Side-chain changes in a minibinder against human CIB3

The target is human calcium and integrin-binding family member 3 (CIB3): MGNKQTVFTHEQLEAYQDCTFFTRKEIMRLFYRYQDLAPQLVPLDYTTCPDVKVPYELIGSMPELKDNPFRQRIAQVFSEDGDGHMTLDNFLDMFSVMSEMAPRDLKAYYAFKIYDFNNDDYICAWDLEQTVTKLTRGGLSAEEVSLVCEKVLDEADGDHDGRLSLEDFQNMILRAPDFLSTFHIRI

The starting binder has 64 residues: QDESAERAEVLAYLLSQLPDFPDFSDEELDEFYDLQTELARAAIRDDADAFFETAEKIRKLINR

The predicted pose of the binder on its target:
């Protein structure tokens, strides 16, 4: 019989501390939240490095995500296979980047990936239209959406190729002083 | 002149606001998206006064 409190080896827990912005206690709390999403699927002993993914349908229903219009994109971006089904590592990475402790440039990188709906490493006009529509919950007409997107591209597209590179996006978004307060998940 | 640079910076606010406020009531969430919509419209019109006024309302709502 193993120790009832032994979820991770010392080495595993230390690795999670090194790879995230979380303390041991926060990592344990997040593990139990992950396990609670699918208790029949997620074992309480991770010393064996189990091969487990929690389905997106459960991830997306979490209180932290259920009202977020980008919840599917967030889960997809952090998931190992891009399908929103998350290993524990993916789950911890998601909360780590979305935490208040993650630096601005890391958050901007992931915001870029979230808005890159077709995963082509650029935010094109179509991606911008999807993003603006979601950020306004469909409150703008198609013409209004196009006008906003034109203004964004006119102001941020440094090489005028009709799309935003990561560098273009970061230069634009990091000037927003409220970015950290609006791009995080509280734990 | 500097007003154009400020307007570009303020457009970045719209794109930076992933709505991640699990403490919002349904009514507050509706208000948030109404304000986001007005922010976009002010940007379309190049109406700096309306844009900054709306941005301040959003900030107050987030920090309530």
């Amino acid at each position: 019989m193993g120790n009832k409190q032994t979820v991770f080896t010392h080495e595993q827990l230390e690795a999670y501390q090194d790879c995230t912005f979380f303390t041991r206690k926060e990592i344990m709390r997040l593990f139990y939240r992950y396990q609670d999403l699918a208790p029949q699927l997620v074992p309480l002993d991770y010393t064996t490095c189990p091969d487990v993914k929690v389905p997106y349908e459960l991830i997306g229903s979490m209180p932290e995500l259920k009202d977020n219009p980008f919840r599917q994109r967030i889960a997809q971006v952090f998931s190992e296979d891009g399908d929103g089904h998350m290993t524990l590592d993916n789950f911890l990475d998601m909360f780590s980047v979305m935490s208040e402790m993650a630096p601005r440039d890391l958050k901007a990188y992931y915001a870029f990936k979230i808005y890159d709906f077709n995963n082509d490493d650029y935010i094109c006009a179509w991606d911008l239209e999807q993003t603006v529509t979601k950020l306004t919950r469909g409150g703008l007409s198609a013409e209004e959406v196009s006008l906003v997107c034109e203004k964004v591209l006119d102001e941020a597209d440094g090489d005028h190729d009709g799309r935003l590179s990561l560098e273009d996006f970061q230069n634009m978004i990091l000037r927003a002083p409220d970015f950290l307060s609006t791009f995080h998940i509280r734990i | 002149q500097d007003e154009s640079a400020e307007r570009a910076e303020v457009l970045a606010y719209l794109l930076s606001q992933l709505p991640d406020f699990p403490d919002f009531s349904d009514e507050e969430l509706d208000e948030f998206y109404d304000l986001q919509t007005e922010l976009a419209r002010a940007a379309i019109r190049d109406d700096a006064d309306a844009f900054f006024e709306t941005a301040e309302k959003i900030r107050k709502l987030i920090n309530r």

The binder's first helix lies along a hydrophobic surface formed by the target's Y115, L128, V152 and M172, bordered by the charged K151, E155 and R175. The following loop reaches target F70 and F183, and the second helix covers the target from L135 to V148. All structures and outcomes here are computed predictions, untested by experiment. Each mutant is made from and compared with the reference, the best design so far, beginning with the starting binder.

1. What does L14F/L18V do, enlarging a side chain in the first helix and shrinking one in the loop? It leaves the prediction about level. F14 engages the target's V132, L135 and T136, while V18 keeps target F70 and trades F183 for I114 and Y115. Binder L15 loses target L128 and V152, so gains and losses may cancel.

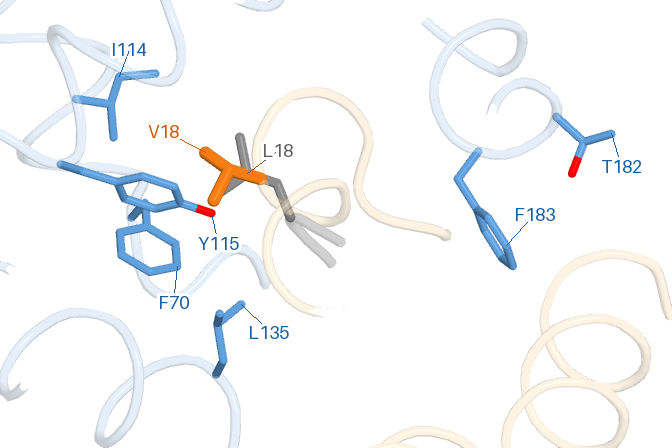
L18V near target F70, Y115 and F183, with the old side chain gray, the new one orange and target residues blue. In every panel, a dashed line is a polar contact in that particular model; the text follows the consensus of the predictions, so the two can differ.

2. How does an aromatic ring fare in the first helix, as in E9Y? The modelled interaction hardly changes. Glutamate only grazes the target's R175 and P177, whereas tyrosine rests against P177, F179 and L180. The binder shifts, however, and its A12 leaves target M172, so the new contact comes with losses elsewhere.

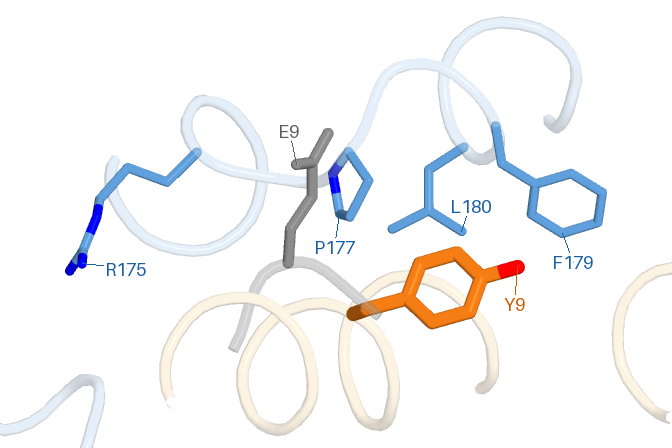
E9Y with target R175, P177, F179 and L180.

3. What about A12S/Y13Q/D26E, spread over the first two helices? This mutant ties in silico. S12 extends alanine's contact with target M172 to I173, R175 and A176, hydrogen bonding to the A176 backbone. Q13 gives up tyrosine's contact with target P177 but bonds to the backbone of D178. Neither acid at binder position 26 holds a target contact.

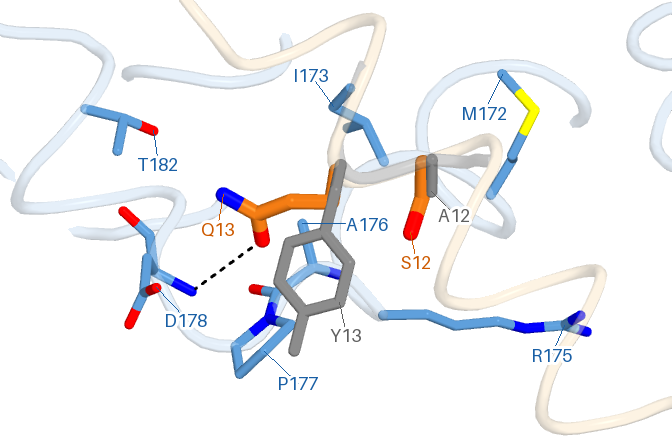
A12S/Y13Q beside target M172, A176, P177 and D178.

4. What happens when L11K/A12W puts charge and bulk side by side in the first helix? Predicted binding stays about the same. The binder repositions: K11 leaves leucine's partners, target K151 and E155, for a salt bridge with D178, and W12 meets K151 instead of M172. Binder L15 loses its backbone hydrogen bond to target Y115. A similar outcome can thus conceal a different arrangement.

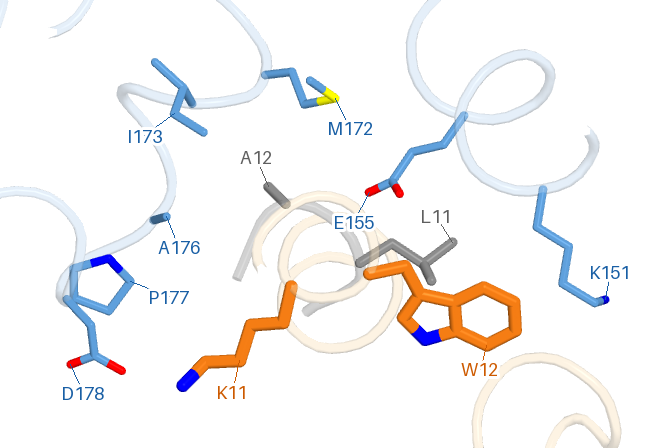
L11K/A12W with target K151, E155, M172 and D178.

5. And A12F/D30W, with an aromatic in each of the first two helices? It comes out behind in the prediction. F12 reaches beyond target M172 to V152, L164 and F169, but the binder shifts, bringing its E9 near the like-charged target E155. W30 forfeits aspartate's salt bridge to target R137 and finds no lasting partner. Either substitution could be responsible.

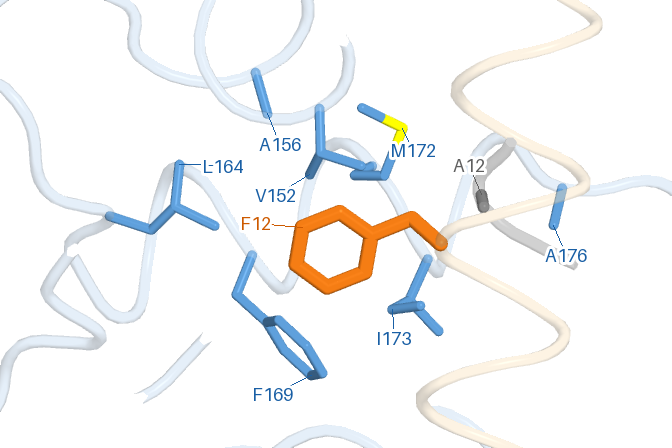
A12F among target V152, L164, F169 and M172.

6. What follows from replacing a loop proline, in P22S? The modelled interaction gets stronger, and this mutant becomes the reference. Serine settles against target P63, which proline only brushes. Binder F21 also gains target D67, and binder R7 forms a salt bridge with target E155. Removing proline's backbone constraint may let the loop and helix sit more comfortably.

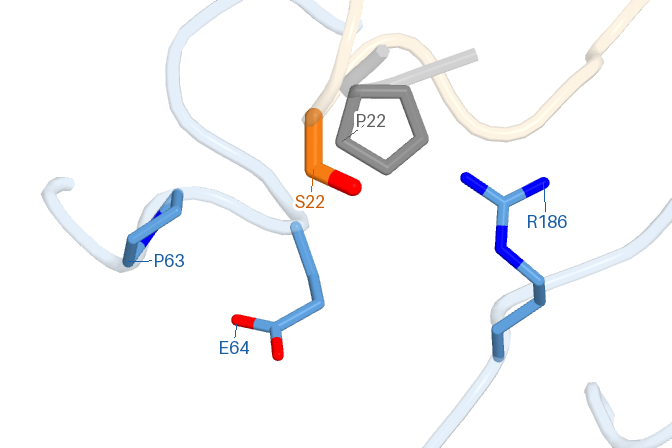
P22S near target P63, E64 and R186.

7. Does F21M, next door in the loop, make a difference? Very little, according to the prediction. Phenylalanine touches target D67 and N68, while methionine keeps only N68. Binder S16 and T37 gain hydrogen bonds, but S4 and R7 lose their bonds to target E155. This polar patch does not appear to require a ring.

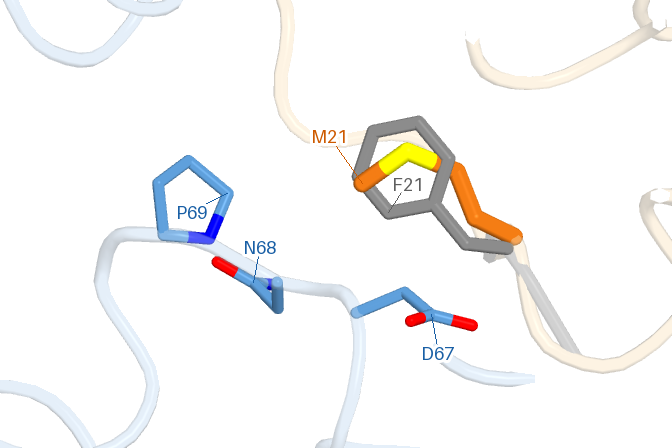
F21M beside target D67, N68 and P69.

8. Where does Q17T/I44Y, in the loop and second helix, leave the design? It runs even with the reference in silico. T17 makes fuller contact with target T182 than glutamine does. Y44 retains isoleucine's partners, target E144, L147 and V148, and adds a hydrogen bond to E144, suggesting that either side chain can cover this surface.

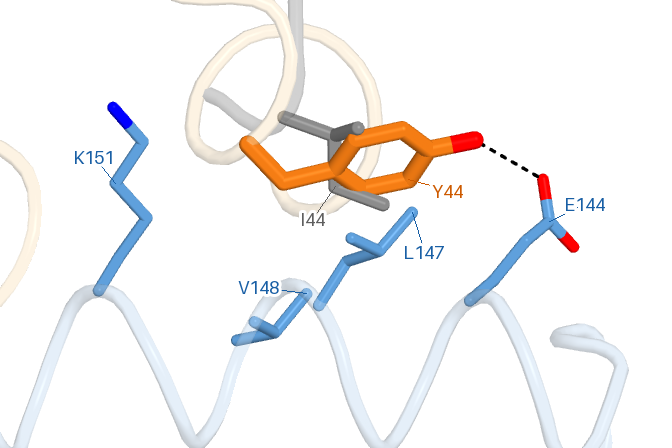
I44Y with target E144, L147, V148 and K151.

9. How does A8E/L18M, in the first helix and loop, compare? It comes out slightly ahead in the prediction and is carried forward as the reference. Where alanine simply touches target E155 and R175, E8 forms a salt bridge with R175. Flexible M18 keeps target F70 and F183, exchanging L135 for N68 and Y115. Both charge pairing and a better fit among the aromatics are plausible causes, and this mutant cannot separate them.

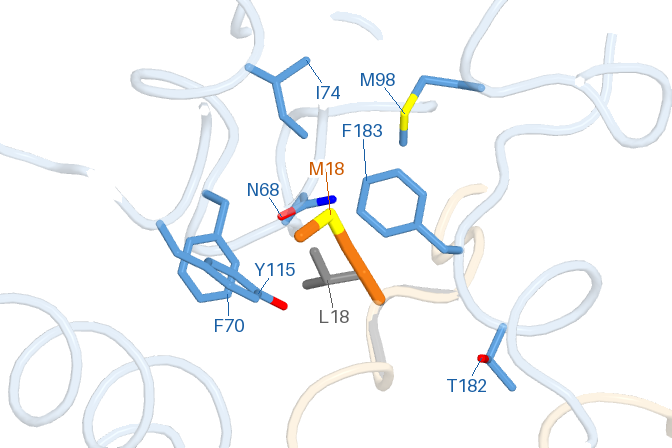
L18M among target N68, F70, Y115 and F183.

10. What if S16A/Q36M removes a polar group from each of the first two helices? The computed interaction holds steady. A16 loses target I173 but keeps F179 and the hydrogen bond from its own backbone to T182. M36 lies against target L135 and T136, perhaps compensating for the loss of glutamine's hydrogen bond to the L135 backbone.

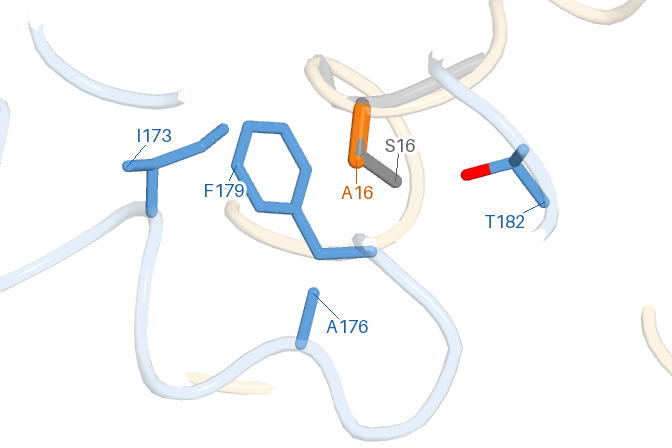
S16A with target I173, A176, F179 and T182.

11. What does Q36L do on its own? It underperforms in silico. Leucine cannot make glutamine's hydrogen bond to the target backbone and scarcely reaches L135 or T136. Binder S4 and R7 also lose their bonds to target E155. Since methionine is tolerated alongside S16A, the trouble may be leucine's shorter, branched shape more than its lack of polarity.

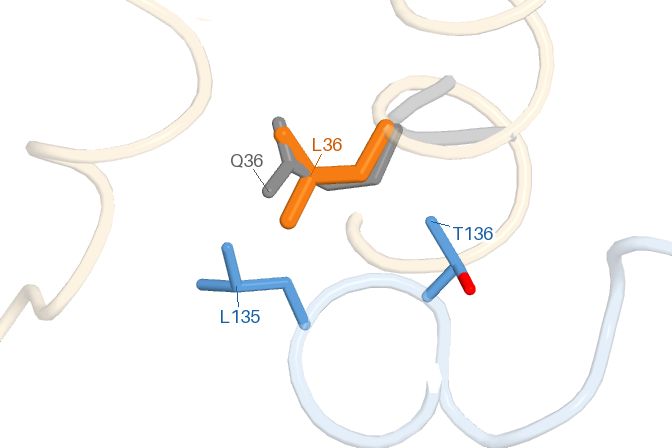
Q36L beside target L135 and T136.

12. What comes of E9F/M18W/R41S, across the first helix, loop and second helix? The modelled interaction gets much weaker. F9 adds target R175 and A176, and W18 adds I74 and I114, with a hydrogen bond to Y115. But S41 loses everything arginine supplies: a salt bridge to target E144, a hydrogen bond to the G139 backbone and contact with L140. That loss is a likely cause, although the bulky rings may contribute.

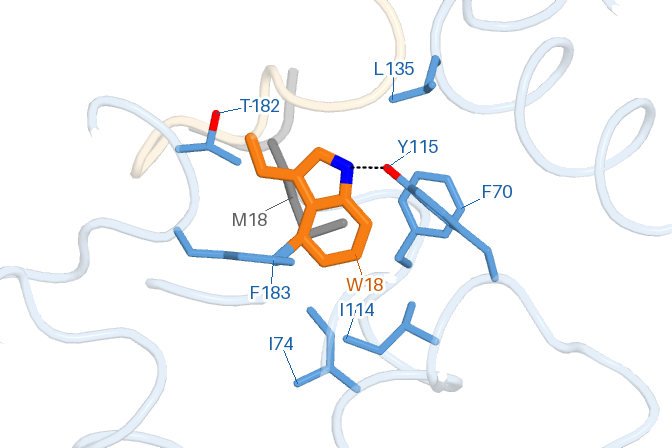
M18W among target F70, I74, I114, Y115 and F183.

13. How does the second helix take a positive charge, in L29R? The prediction is essentially unmoved. Arginine keeps leucine's contact with target D67 and adds a salt bridge to it, but also approaches target R137. Attraction to one neighbor may be offset by repulsion from the other.

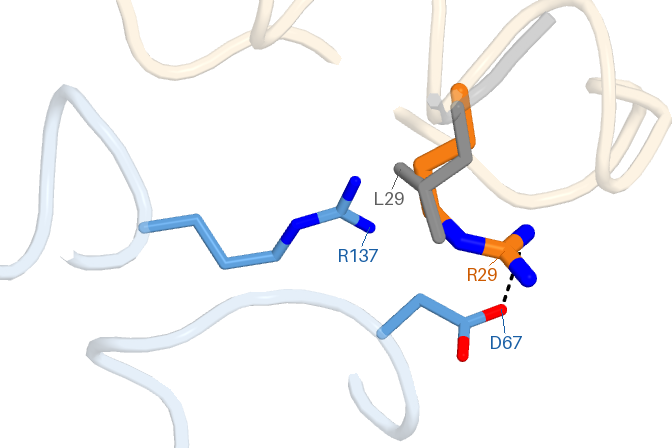
L29R with target D67 and R137.

14. What is the effect of V10M/Y13Q/L15F, all in the first helix? This mutant outperforms the reference in silico and replaces it. F15 retains leucine's contacts with target V152 and M172 and spreads across Y115, L128, T131, V132 and L135, a largely hydrophobic surface suited to a ring. Q13 rests against target A176 and P177, whereas tyrosine makes only glancing contacts. Binder position 10 has no steady partner before or after. The ring is a tempting explanation, but the three substitutions arrive together.

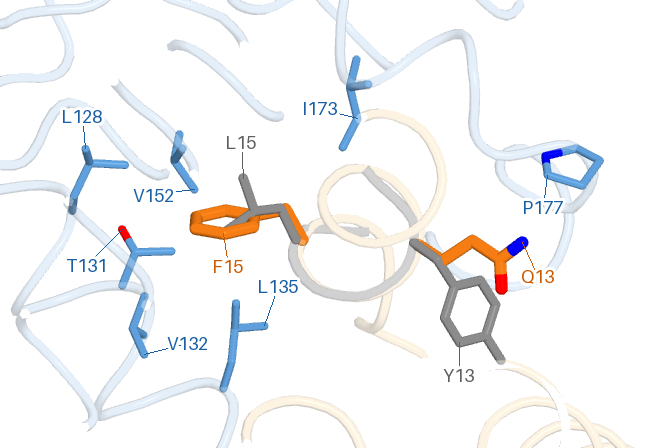
L15F and Y13Q with target L128, V132, L135, V152 and P177.

15. What happens when L11G removes a side chain from the first helix? The design falls behind in the prediction. Leucine lies across target K151, V152 and E155, while glycine offers just a backbone hydrogen bond to E155. Binder S4 and R7 lose their hold on E155 too. Lost packing and glycine's poor helix propensity could both matter.

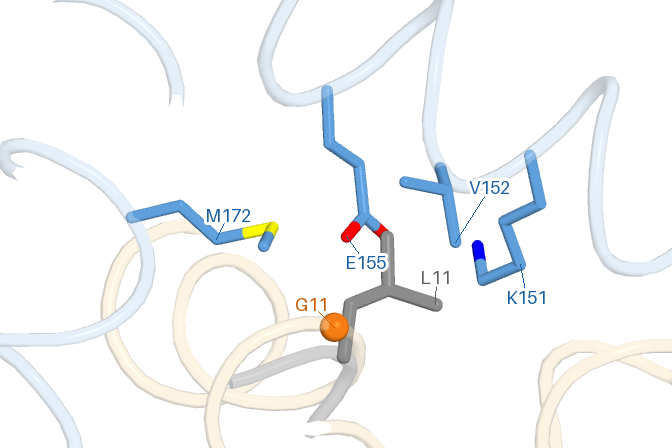
L11G near target K151, V152, E155 and M172.

16. How does A12V/Q36L/R41S fare, changing both of the first two helices? Predicted binding is far weaker. V12 keeps target M172 but trades I173, R175 and A176 for V152 and F169. L36 loses the hydrogen bond to target L135, and S41 again lets go of G139, L140 and E144. Both large setbacks share R41S, which points to the arginine without isolating it, and Q36L is already unfavorable alone.

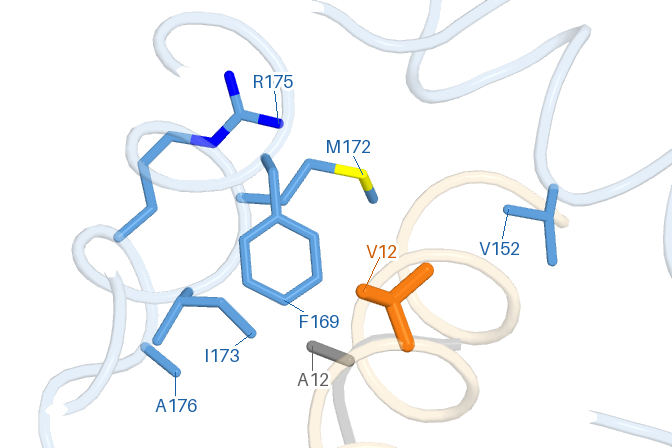
A12V among target V152, F169, M172 and A176.

17. What about F15L/R59H, restoring leucine in the first helix and changing the third? The two designs are about equal in silico, so the reference stays. L15 keeps target V152, M172 and the backbone bond to Y115 but gives up the ring's wider reach. H59 hydrogen bonds to target D178, which arginine hardly meets. Either histidine compensates, or F15 matters less than its contacts suggest.

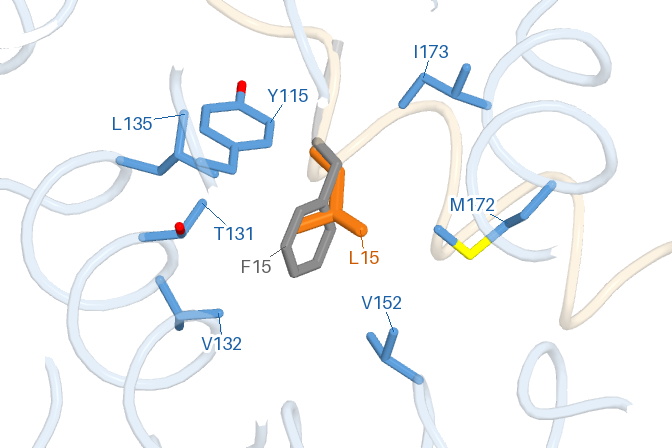
F15L with target Y115, V132, L135, V152 and M172.

The best design overall is mutant 14, which carries A8E/V10M/Y13Q/L15F/L18M/P22S and comes out far ahead of the start in the prediction, with a confidently modelled interface: QDESAEREEMLAQLFSQMPDFSDFSDEELDEFYDLQTELARAAIRDDADAFFETAEKIRKLINR

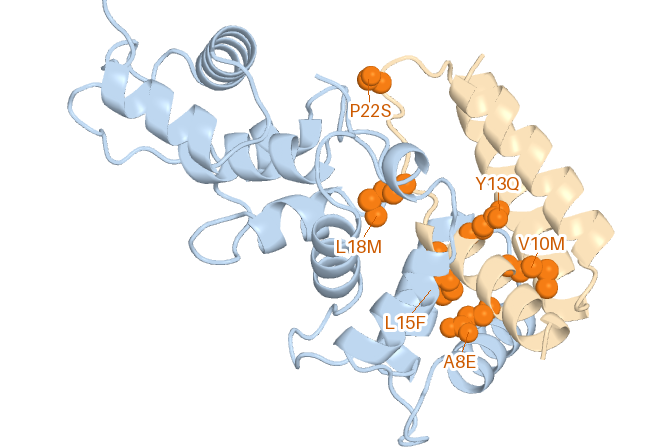
The final complex, with the target pale blue, the binder pale orange and side chains that differ from the start as orange spheres.

What, then, does this target want from a binder? The predictions favor a hydrophobic center: leucine at binder position 11 against target V152, phenylalanine or perhaps leucine at 15 near Y115 and M172, and methionine at 18 among F70, Y115 and F183. A small residue suits binder position 12, since both mutants with aromatics there shift the binder. Serine in place of proline at 22 is the only gain traced to a single substitution.

Around that center, the predictions favor matched polar partners. Binder R41, holding target E144 and the G139 backbone, appears especially worth keeping, as does a long, unbranched side chain such as glutamine at 36. The best design also pairs binder R7, E8, D30 and D46 with target E155, R175, R137 and K151, respectively. The predictions argue against glycine at 11, leucine at 36, combinations containing R41S, and A12F/D30W. Extra bulk that adds contacts while displacing existing ones generally brings no computed advantage.